# Fitting a helical minibinder to a Prochlorococcus DUF3307 protein

The site on this DUF3307 domain-containing protein from Prochlorococcus posed a problem of mixed chemistry. Its helices displayed leucines, valines and phenylalanines beside acidic and amide side chains, so a binder had to cover a greasy surface while accommodating polar groups that are costly to remove from water.

Target sequence: MYFLEKLVPLVLGHFVADFAIQTDTVAINKCPNNNSKININWSWWMTGHVSLHGLIVFFVTGNSYLAFAEAIIHFYIDYLKCMGKFNLLIDQTLHIICKMIWVLFIIST

Starting minibinder, 63 residues: QRRQVRALIDYMRRALRELDERERRVEAAGGPDAEAELRIVRSRKEHAALQIRFLEIMYEILQ

Predicted structure:
């Protein structure tokens, strides 16, 4: 009961941030392999993107440590997808698993 | 929470239909940037479709 109560807003927030808010410009320029010399460095695009995901975790959980962990893990998953190591299915599955882990953490503490 | 999941599914389905229309327009118009634009549109369609599948599973779990 409490697990789903927290998991649902995390998942909805993730999909809103990762699709609805992530414009084509962000999706392209956050990857280091996409003409970053012409635009603001890829790391600025990526930092903004993962910070939003961290903020959502903070608003749902109230835990700044989980928010920071989300931003870091989201960065690594997205980076590996940019480099062709993950397909879209693996990428999104890992993001959802992370949300499950965050909820398990707040339940156990 | 089921209502919010349903609302996002409905939003994503509308977005997918709009992307289908955008794809058809770019295909019909052509031009020097058509190939790059199609790649972007098709990637976003795949993303939306996958998210809809995850949300549909979550919707059924919440019954």
């Amino acid at each position: 009961m409490y697990f789903l109560e927290k998991l649902v807003p995390l998942v909805l927030g993730h999909f809103v941030a990762d699709f609805a808010i992530q414009t084509d410009t962000v999706a392209i320029n956050k990857c280091p392999n996409n003409n970053s010399k012409i635009n603001i460095n890829w790391s600025w695009w990526m930092t903004g993107h993962v910070s939003l995901h961290g903020l959502i975790v903070f608003f749902v959980t109230g835990n700044s440590y989980l928010a920071f962990a989300e931003a870091i893990i989201h960065f690594y998953i997205d980076y590996l997808k940019c480099m062709g190591k993950f397909n879209l299915l693996i990428d999104q599955t890992l993001h959802i698993i992370c949300k499950m882990i965050w909820v398990l953490f707040i339940i156990s503490t | 929470q089921r209502r919010q999941v349903r609302a996002l599914i409905d939003y994503m389905r509308r977005a997918l239909r709009e992307l289908d229309e955008r794809e058809r327009r770019v295909e019909a118009a052509g031009g020097p940037d058509a190939e790059a634009e199609l790649r972007i549109v098709r990637s976003r369609k795949e993303h939306a479709a996958l998210q809809i599948r995850f949300l549909e599973i979550m919707y059924e779990i919440l019954q």

All structures and effects on binding described here were computed, and none was tested experimentally.

In the starting model, the binder's first helix laid V5, L8, Y11, M12 and A15 along target L12, V16, F19 and A20. Its second helix set Q51, F54 and L55 around target F15, with H47 and L50 reaching target L88 and Q92. Binder R22 and R44 formed salt bridges with target D24. Each candidate was compared with the template, the best design at that point, from which it was made.

## Candidate 1: Q1W/R44H

The predicted effect of Q1W/R44H on binding was strongly detrimental. In the template, binder Q1 hydrogen-bonded to the backbone of target E5, while R44 bonded to the backbone of target F19 and Q22 and paired with target D24. Histidine, shorter and mostly neutral, probably could not do the same, but the candidate gave no reliable pose to inspect.

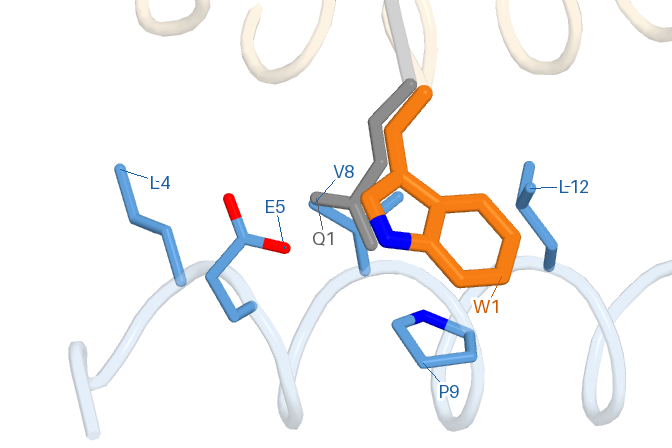
Q1W is shown near target E5 and V8, with the old side chain gray, the new one orange and target residues blue. In every panel, a dashed line is a polar contact in that particular model; the description keeps to bonds found in a majority of the models.

## Candidate 2: R44Q/I61M/L62Y

With R44Q/I61M/L62Y, the binder was predicted to rank far below the template. Glutamine removed the charge facing target D24, and the other replacements altered side chains resting on target L4 and V8. The binder could not be placed with confidence, leaving the cause unresolved.

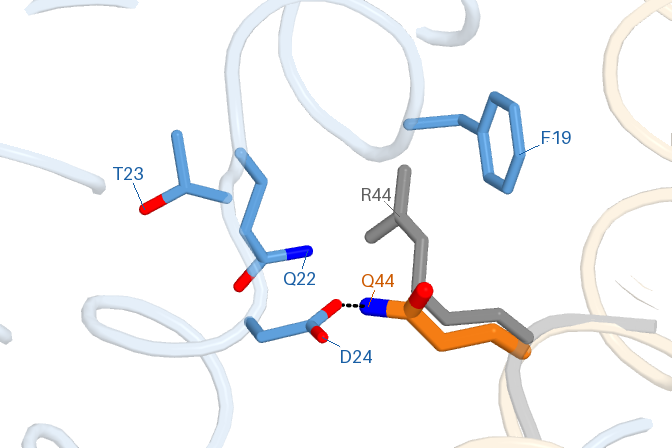
R44Q is shown with target F19, Q22 and D24.

## Candidate 3: Y11H/F54K/I61A

Modelling suggested that with Y11H/F54K/I61A, the binder might well bind much less avidly. Binder Y11 had touched target A20, F54 had met target F15 and Q92, and I61 had covered target L4. No dependable arrangement emerged, though a charged lysine plausibly made a poor substitute for a ring against target F15.

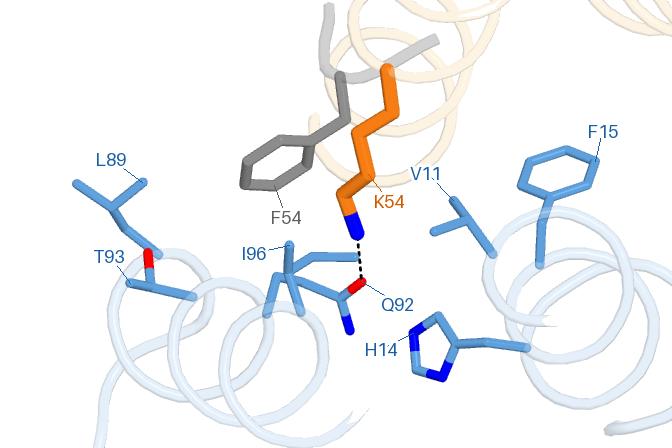
F54K is shown among target F15, L89, Q92 and I96.

## Candidate 4: A15E/L19K

Due to A15E/L19K, the modelled interaction was undermined. Binder E15 touched target F19 as alanine had, and K19 engaged the same ring, which leucine had only grazed. Binder R44 shifted its packing toward target D24 and A27 and lost its backbone hydrogen bond to target F19. Charges beside this ring may have disturbed the arginine's fit.

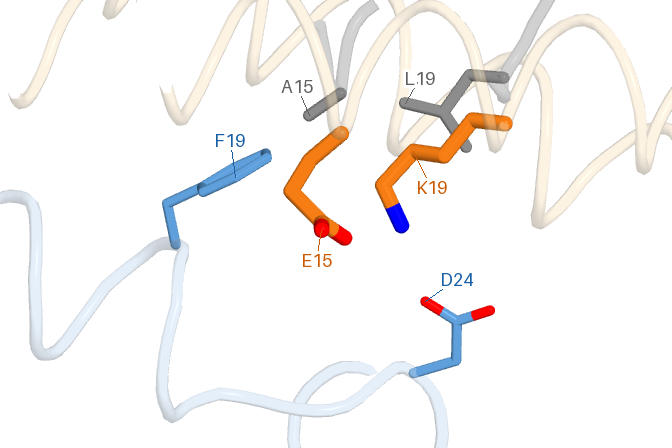
A15E and L19K are shown with target F19 and D24.

## Candidate 5: Q1V/L50W/F54Y

The Q1V/L50W/F54Y variant was expected to bind far more weakly than the template. Binder Q1 had lain against target E5 and V8, L50 against target L88, L89 and Q92, and F54 against target F15 and Q92. Enlarging the latter two may have crowded the interface, but the pose was too uncertain to tell.

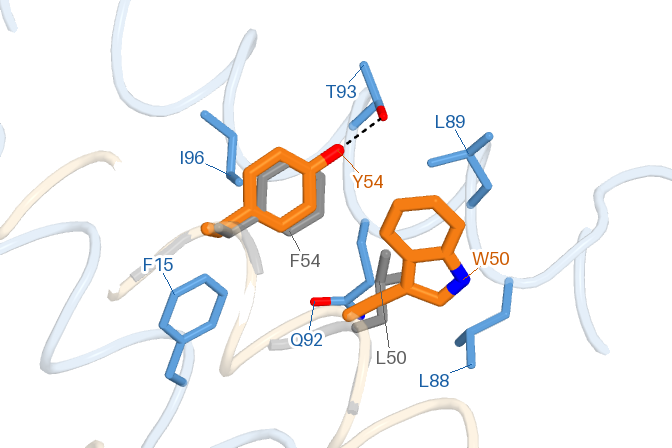
L50W and F54Y are shown near target F15, L88, L89 and Q92.

## Candidate 6: L19I/R22M/M58F

The computed effect of L19I/R22M/M58F was severely detrimental. Binder F58 reached the same target residues as methionine had, L7, V8 and V11, whereas neither I19 nor M22 held a lasting contact. The salt bridge from binder position 22 to target D24 disappeared, a plausible cost, and binder R44 stopped packing against target F19.

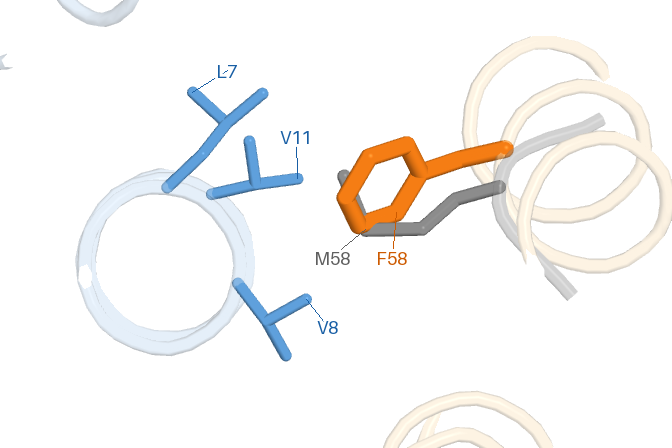
M58F is shown with target L7, V8 and V11.

## Candidate 7: A48F/Q51L/I61R

With A48F/Q51L/I61R, the predicted rank fell far below the template's. Binder A48 had sat against target F19, Q51 against target F15, and I61 against target L4. A phenyl ring might not have fitted the alanine's space, although no trustworthy complex was available to confirm this.

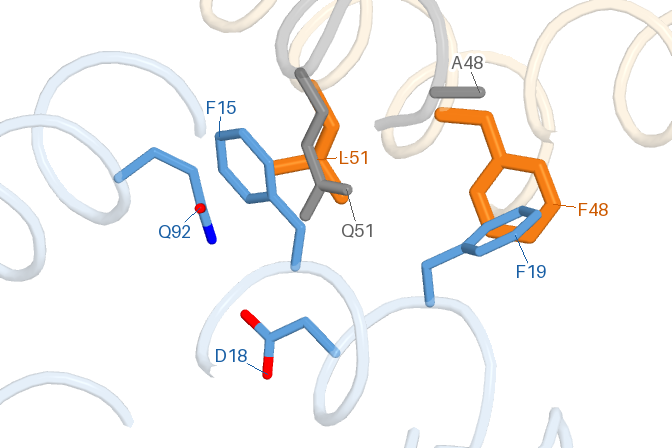
A48F and Q51L are shown beside target F15, D18 and F19.

## Candidate 8: H47T/L50Q

By prediction, the H47T/L50Q binder might well bind less avidly. Binder H47 had contacted target D18, F19 and L88 and hydrogen-bonded to target Q92, whereas threonine only skimmed target F19 and L88. Binder Q50 kept only target L88 among leucine's partners. A new hydrogen bond from binder Q51 to target Q92 apparently did not repay the lost packing.

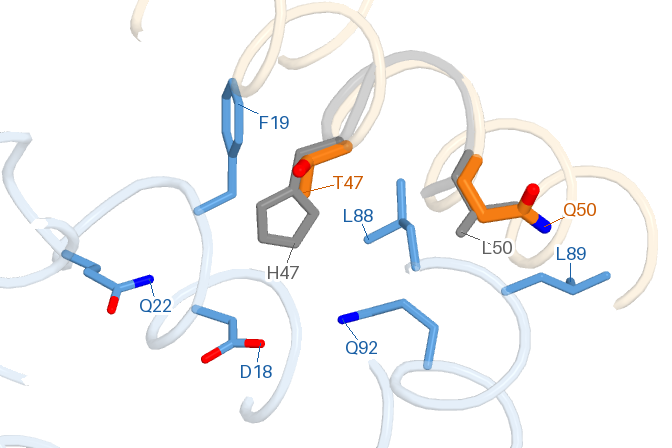
H47T and L50Q are shown with target F19, L88, L89 and Q92.

## Candidate 9: M12Y/R44K

Due to M12Y/R44K, the predicted interaction was greatly undermined. Binder Y12 retained contact with target F19 and added packing and a backbone hydrogen bond at target F15. Binder K44 preserved the salt bridge to target D24 but lost the backbone bonds to target F19 and Q22. Charge alone might therefore not replace arginine's branched set of hydrogen-bond donors, though the tyrosine could also have contributed.

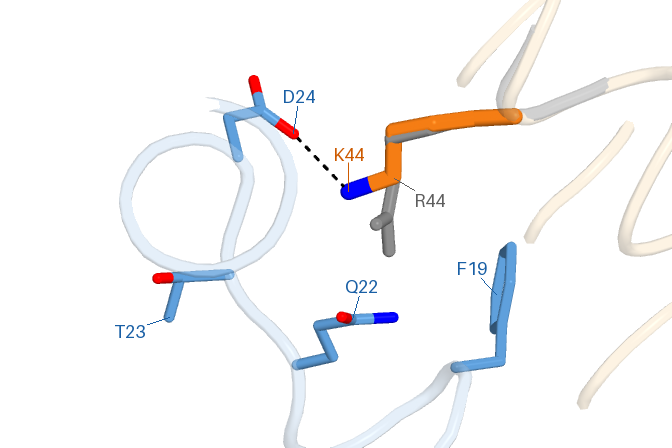
R44K is shown near target F19, Q22 and D24.

## Candidate 10: R44N/F54N

The R44N/F54N variant was expected to bind much more weakly than the template. Small, neutral amides replaced both the cation reaching target D24 and the ring lying on target F15. Either loss could have mattered, and no convincing pose remained.

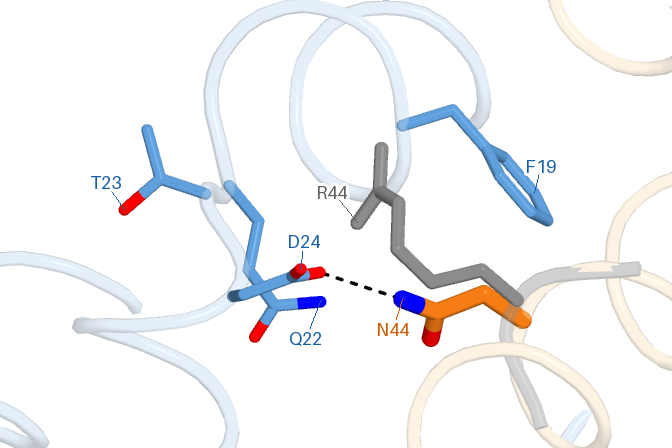
R44N is shown beside target F19, Q22 and D24.

## Candidate 11: Y11H/R44Q/L50I

The modelled effect of Y11H/R44Q/L50I was highly unfavorable. The binder again lost a charge facing target D24, along with tyrosine's bulk near target A20 and leucine's shape against target L88 and L89. With its placement uncertain, the conservative L50I replacement could not be judged separately.

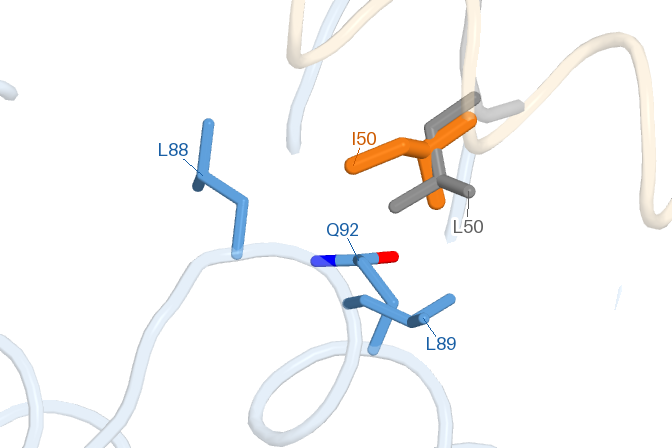
L50I is shown with target L88, L89 and Q92.

## Candidate 12: L8F/F54H

With L8F/F54H, the binder was predicted to rank below the template. Binder F8 added target F15 to leucine's partners, target L12 and V16. Binder H54 stayed on target F15 and exchanged target Q92 for I96, while binder M58 lost target L7. The smaller, more polar histidine may have suited this greasy patch less well than phenylalanine.

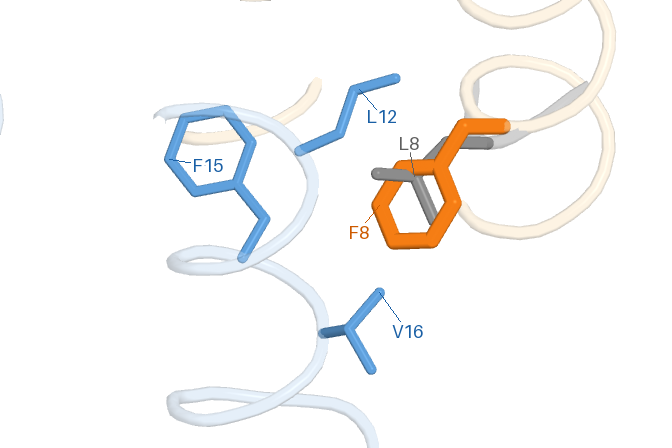
L8F is shown against target L12, F15 and V16.

## Candidate 13: I9M/E56A/I61A

With I9M/E56A/I61A, the models suggested, the binder might well bind more avidly. Binder positions 9 and 56 had no persistent target contact before or after, and A61 merely brushed target L4, against which isoleucine had packed. Binder L8 gained contact with target F15, but the contacts did not clearly explain the improvement. All three replacements were carried into the new template.

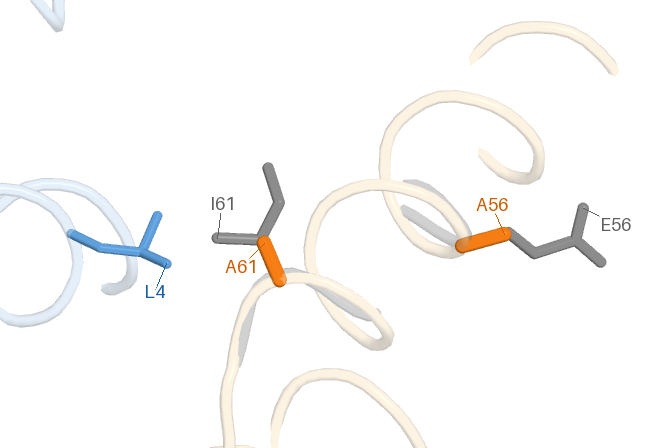
I61A and E56A are shown with target L4.

## Candidate 14: Q1K/Q4V/Y11K

Due to Q1K/Q4V/Y11K, the computed interaction was sharply undermined. Binder V4 settled onto target L12, which glutamine had scarcely reached, but K1 lost the backbone hydrogen bond to target E5. Binder K11 gave up tyrosine's contacts in this template, target F19 and A20, and binder A15 also left target F19. Uncovering that nonpolar surface probably contributed.

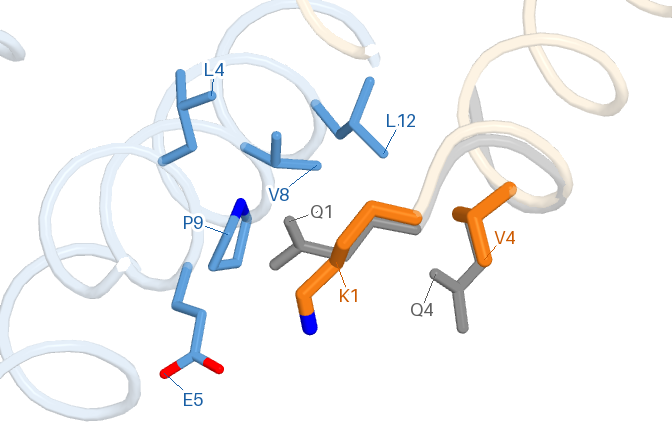
Q1K and Q4V are shown near target E5, V8 and L12.

## Candidate 15: Q4M/H47Q/L55S

The Q4M/H47Q/L55S variant was expected to bind far less tightly than the template. Binder M4 gained packing against target L12. Binder Q47 hydrogen-bonded to target D18 but surrendered histidine's contacts with target L88 and Q92, and S55 hardly reached target F15, which leucine had covered. The new polar bonds seemed insufficient to offset those losses.

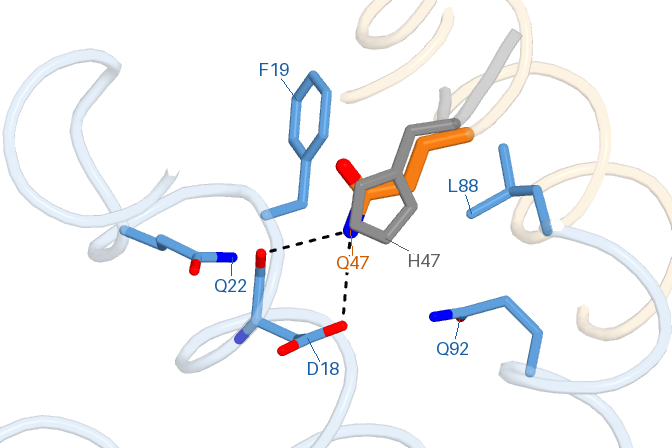
H47Q is shown among target D18, F19, L88 and Q92.

## Candidate 16: L8F/Y11I

The predicted effect of L8F/Y11I was detrimental. Binder F8 touched target L12, F15 and V16, all of which leucine already reached in this template. Binder I11 lost tyrosine's hold on target F19 and A20, and A15 again left target F19, suggesting that hydrophobicity without the ring's reach was inadequate at position 11.

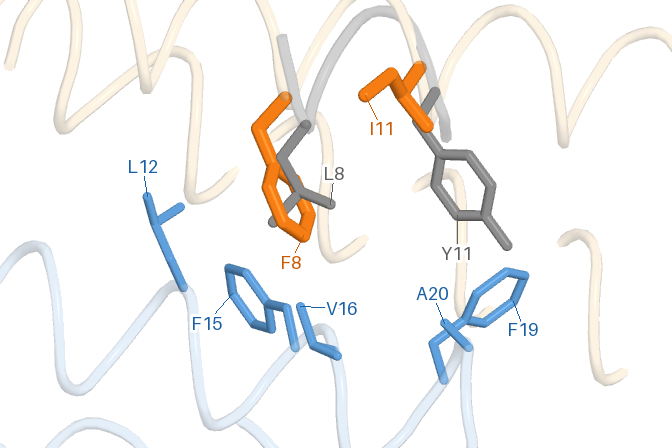
L8F and Y11I are shown with target L12, F15, F19 and A20.

## Candidate 17: R44W/A61K

With R44W/A61K, the binder's computed rank lay far below the template's. Binder W44 packed against target F19, Q22 and D24 and hydrogen-bonded to the aspartate, but lacked arginine's salt bridge and backbone bonds. Binder I40 lost target D24 and I28, perhaps displaced by the bulky indole. Binder K61, like alanine, made only glancing contact.

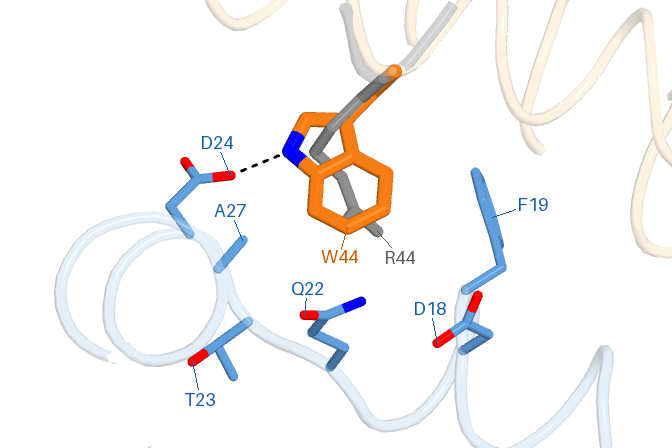
R44W is shown against target F19, Q22 and D24.

## Candidate 18: L8Y/M12L

By prediction, the L8Y/M12L binder might well bind more avidly. Binder Y8 kept leucine's contacts with target L12, F15 and V16 and added a hydrogen bond to the backbone of target F15, as did binder Q51. Binder L12 took over methionine's packing against target F19. The hydroxyl, absent from the earlier phenylalanine variants, offered a plausible explanation, although neither replacement was tried alone. Both were carried into the template.

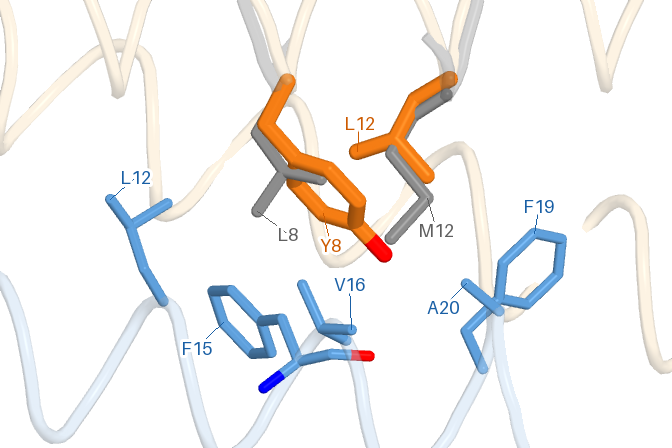
L8Y and M12L are shown with target L12, F15, V16 and F19.

## Candidate 19: Y11M/L12A/F54Y

Due to Y11M/L12A/F54Y, the modelled interaction was undermined. Binder Y54 kept target F15, reached target I96 and hydrogen-bonded to target T93. However, binder positions 11 and 12 both withdrew from target F19, and binder Q51 lost its backbone bond to target F15. These losses probably outweighed the additions, and the template was retained.

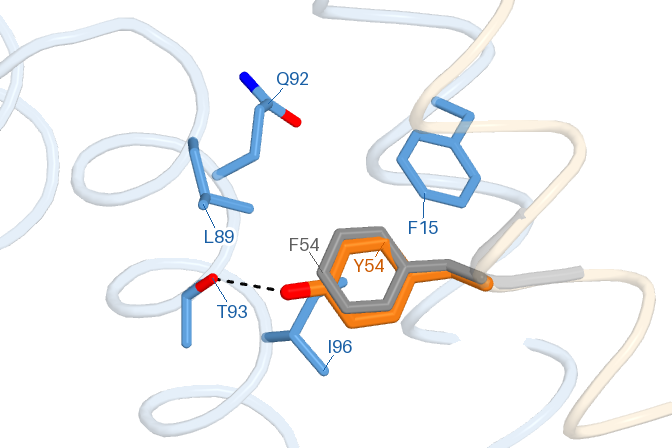
F54Y is shown near target F15, T93 and I96.

## The resulting design

The best design overall was candidate 18, which carried L8Y/I9M/M12L/E56A/I61A and was predicted to bind far better than the starting binder, with a confidently modelled interface.

Final sequence: QRRQVRAYMDYLRRALRELDERERRVEAAGGPDAEAELRIVRSRKEHAALQIRFLAIMYEALQ

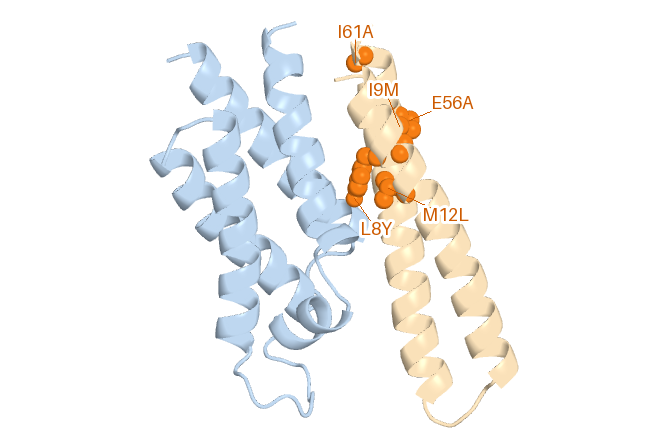
The whole final complex is shown with the target pale blue, the binder pale orange and the side chains that differ from the start as orange spheres.

## What this target wanted from a binder

The predictions favored close coverage of target F15 and F19. Binder Y8, Q51, F54 and L55 surrounded the first ring, while Y11, L12 and the small A15 and A48 met the second. Tyrosine at position 8 combined packing with a backbone hydrogen bond. Every candidate that replaced binder Y11 or F54 ranked lower, even when the substitute was aromatic.

At the polar edge, the models favored arginine at binder position 44, which joined a salt bridge to target D24 with backbone hydrogen bonds, and a second arginine at position 22. Binder H47 and L50 covered target L88 and Q92, and nonpolar M58 and L62 covered target V8. A large side chain at position 61 appeared dispensable.

The predictions argued against replacing binder R44, even with lysine, adding charges beside target F19, or trading nonpolar coverage for new polar contacts. Because replacements always came in groups, these preferences remained inferences, but added hydrogen bonds accompanied a predicted gain only when the surrounding packing was preserved.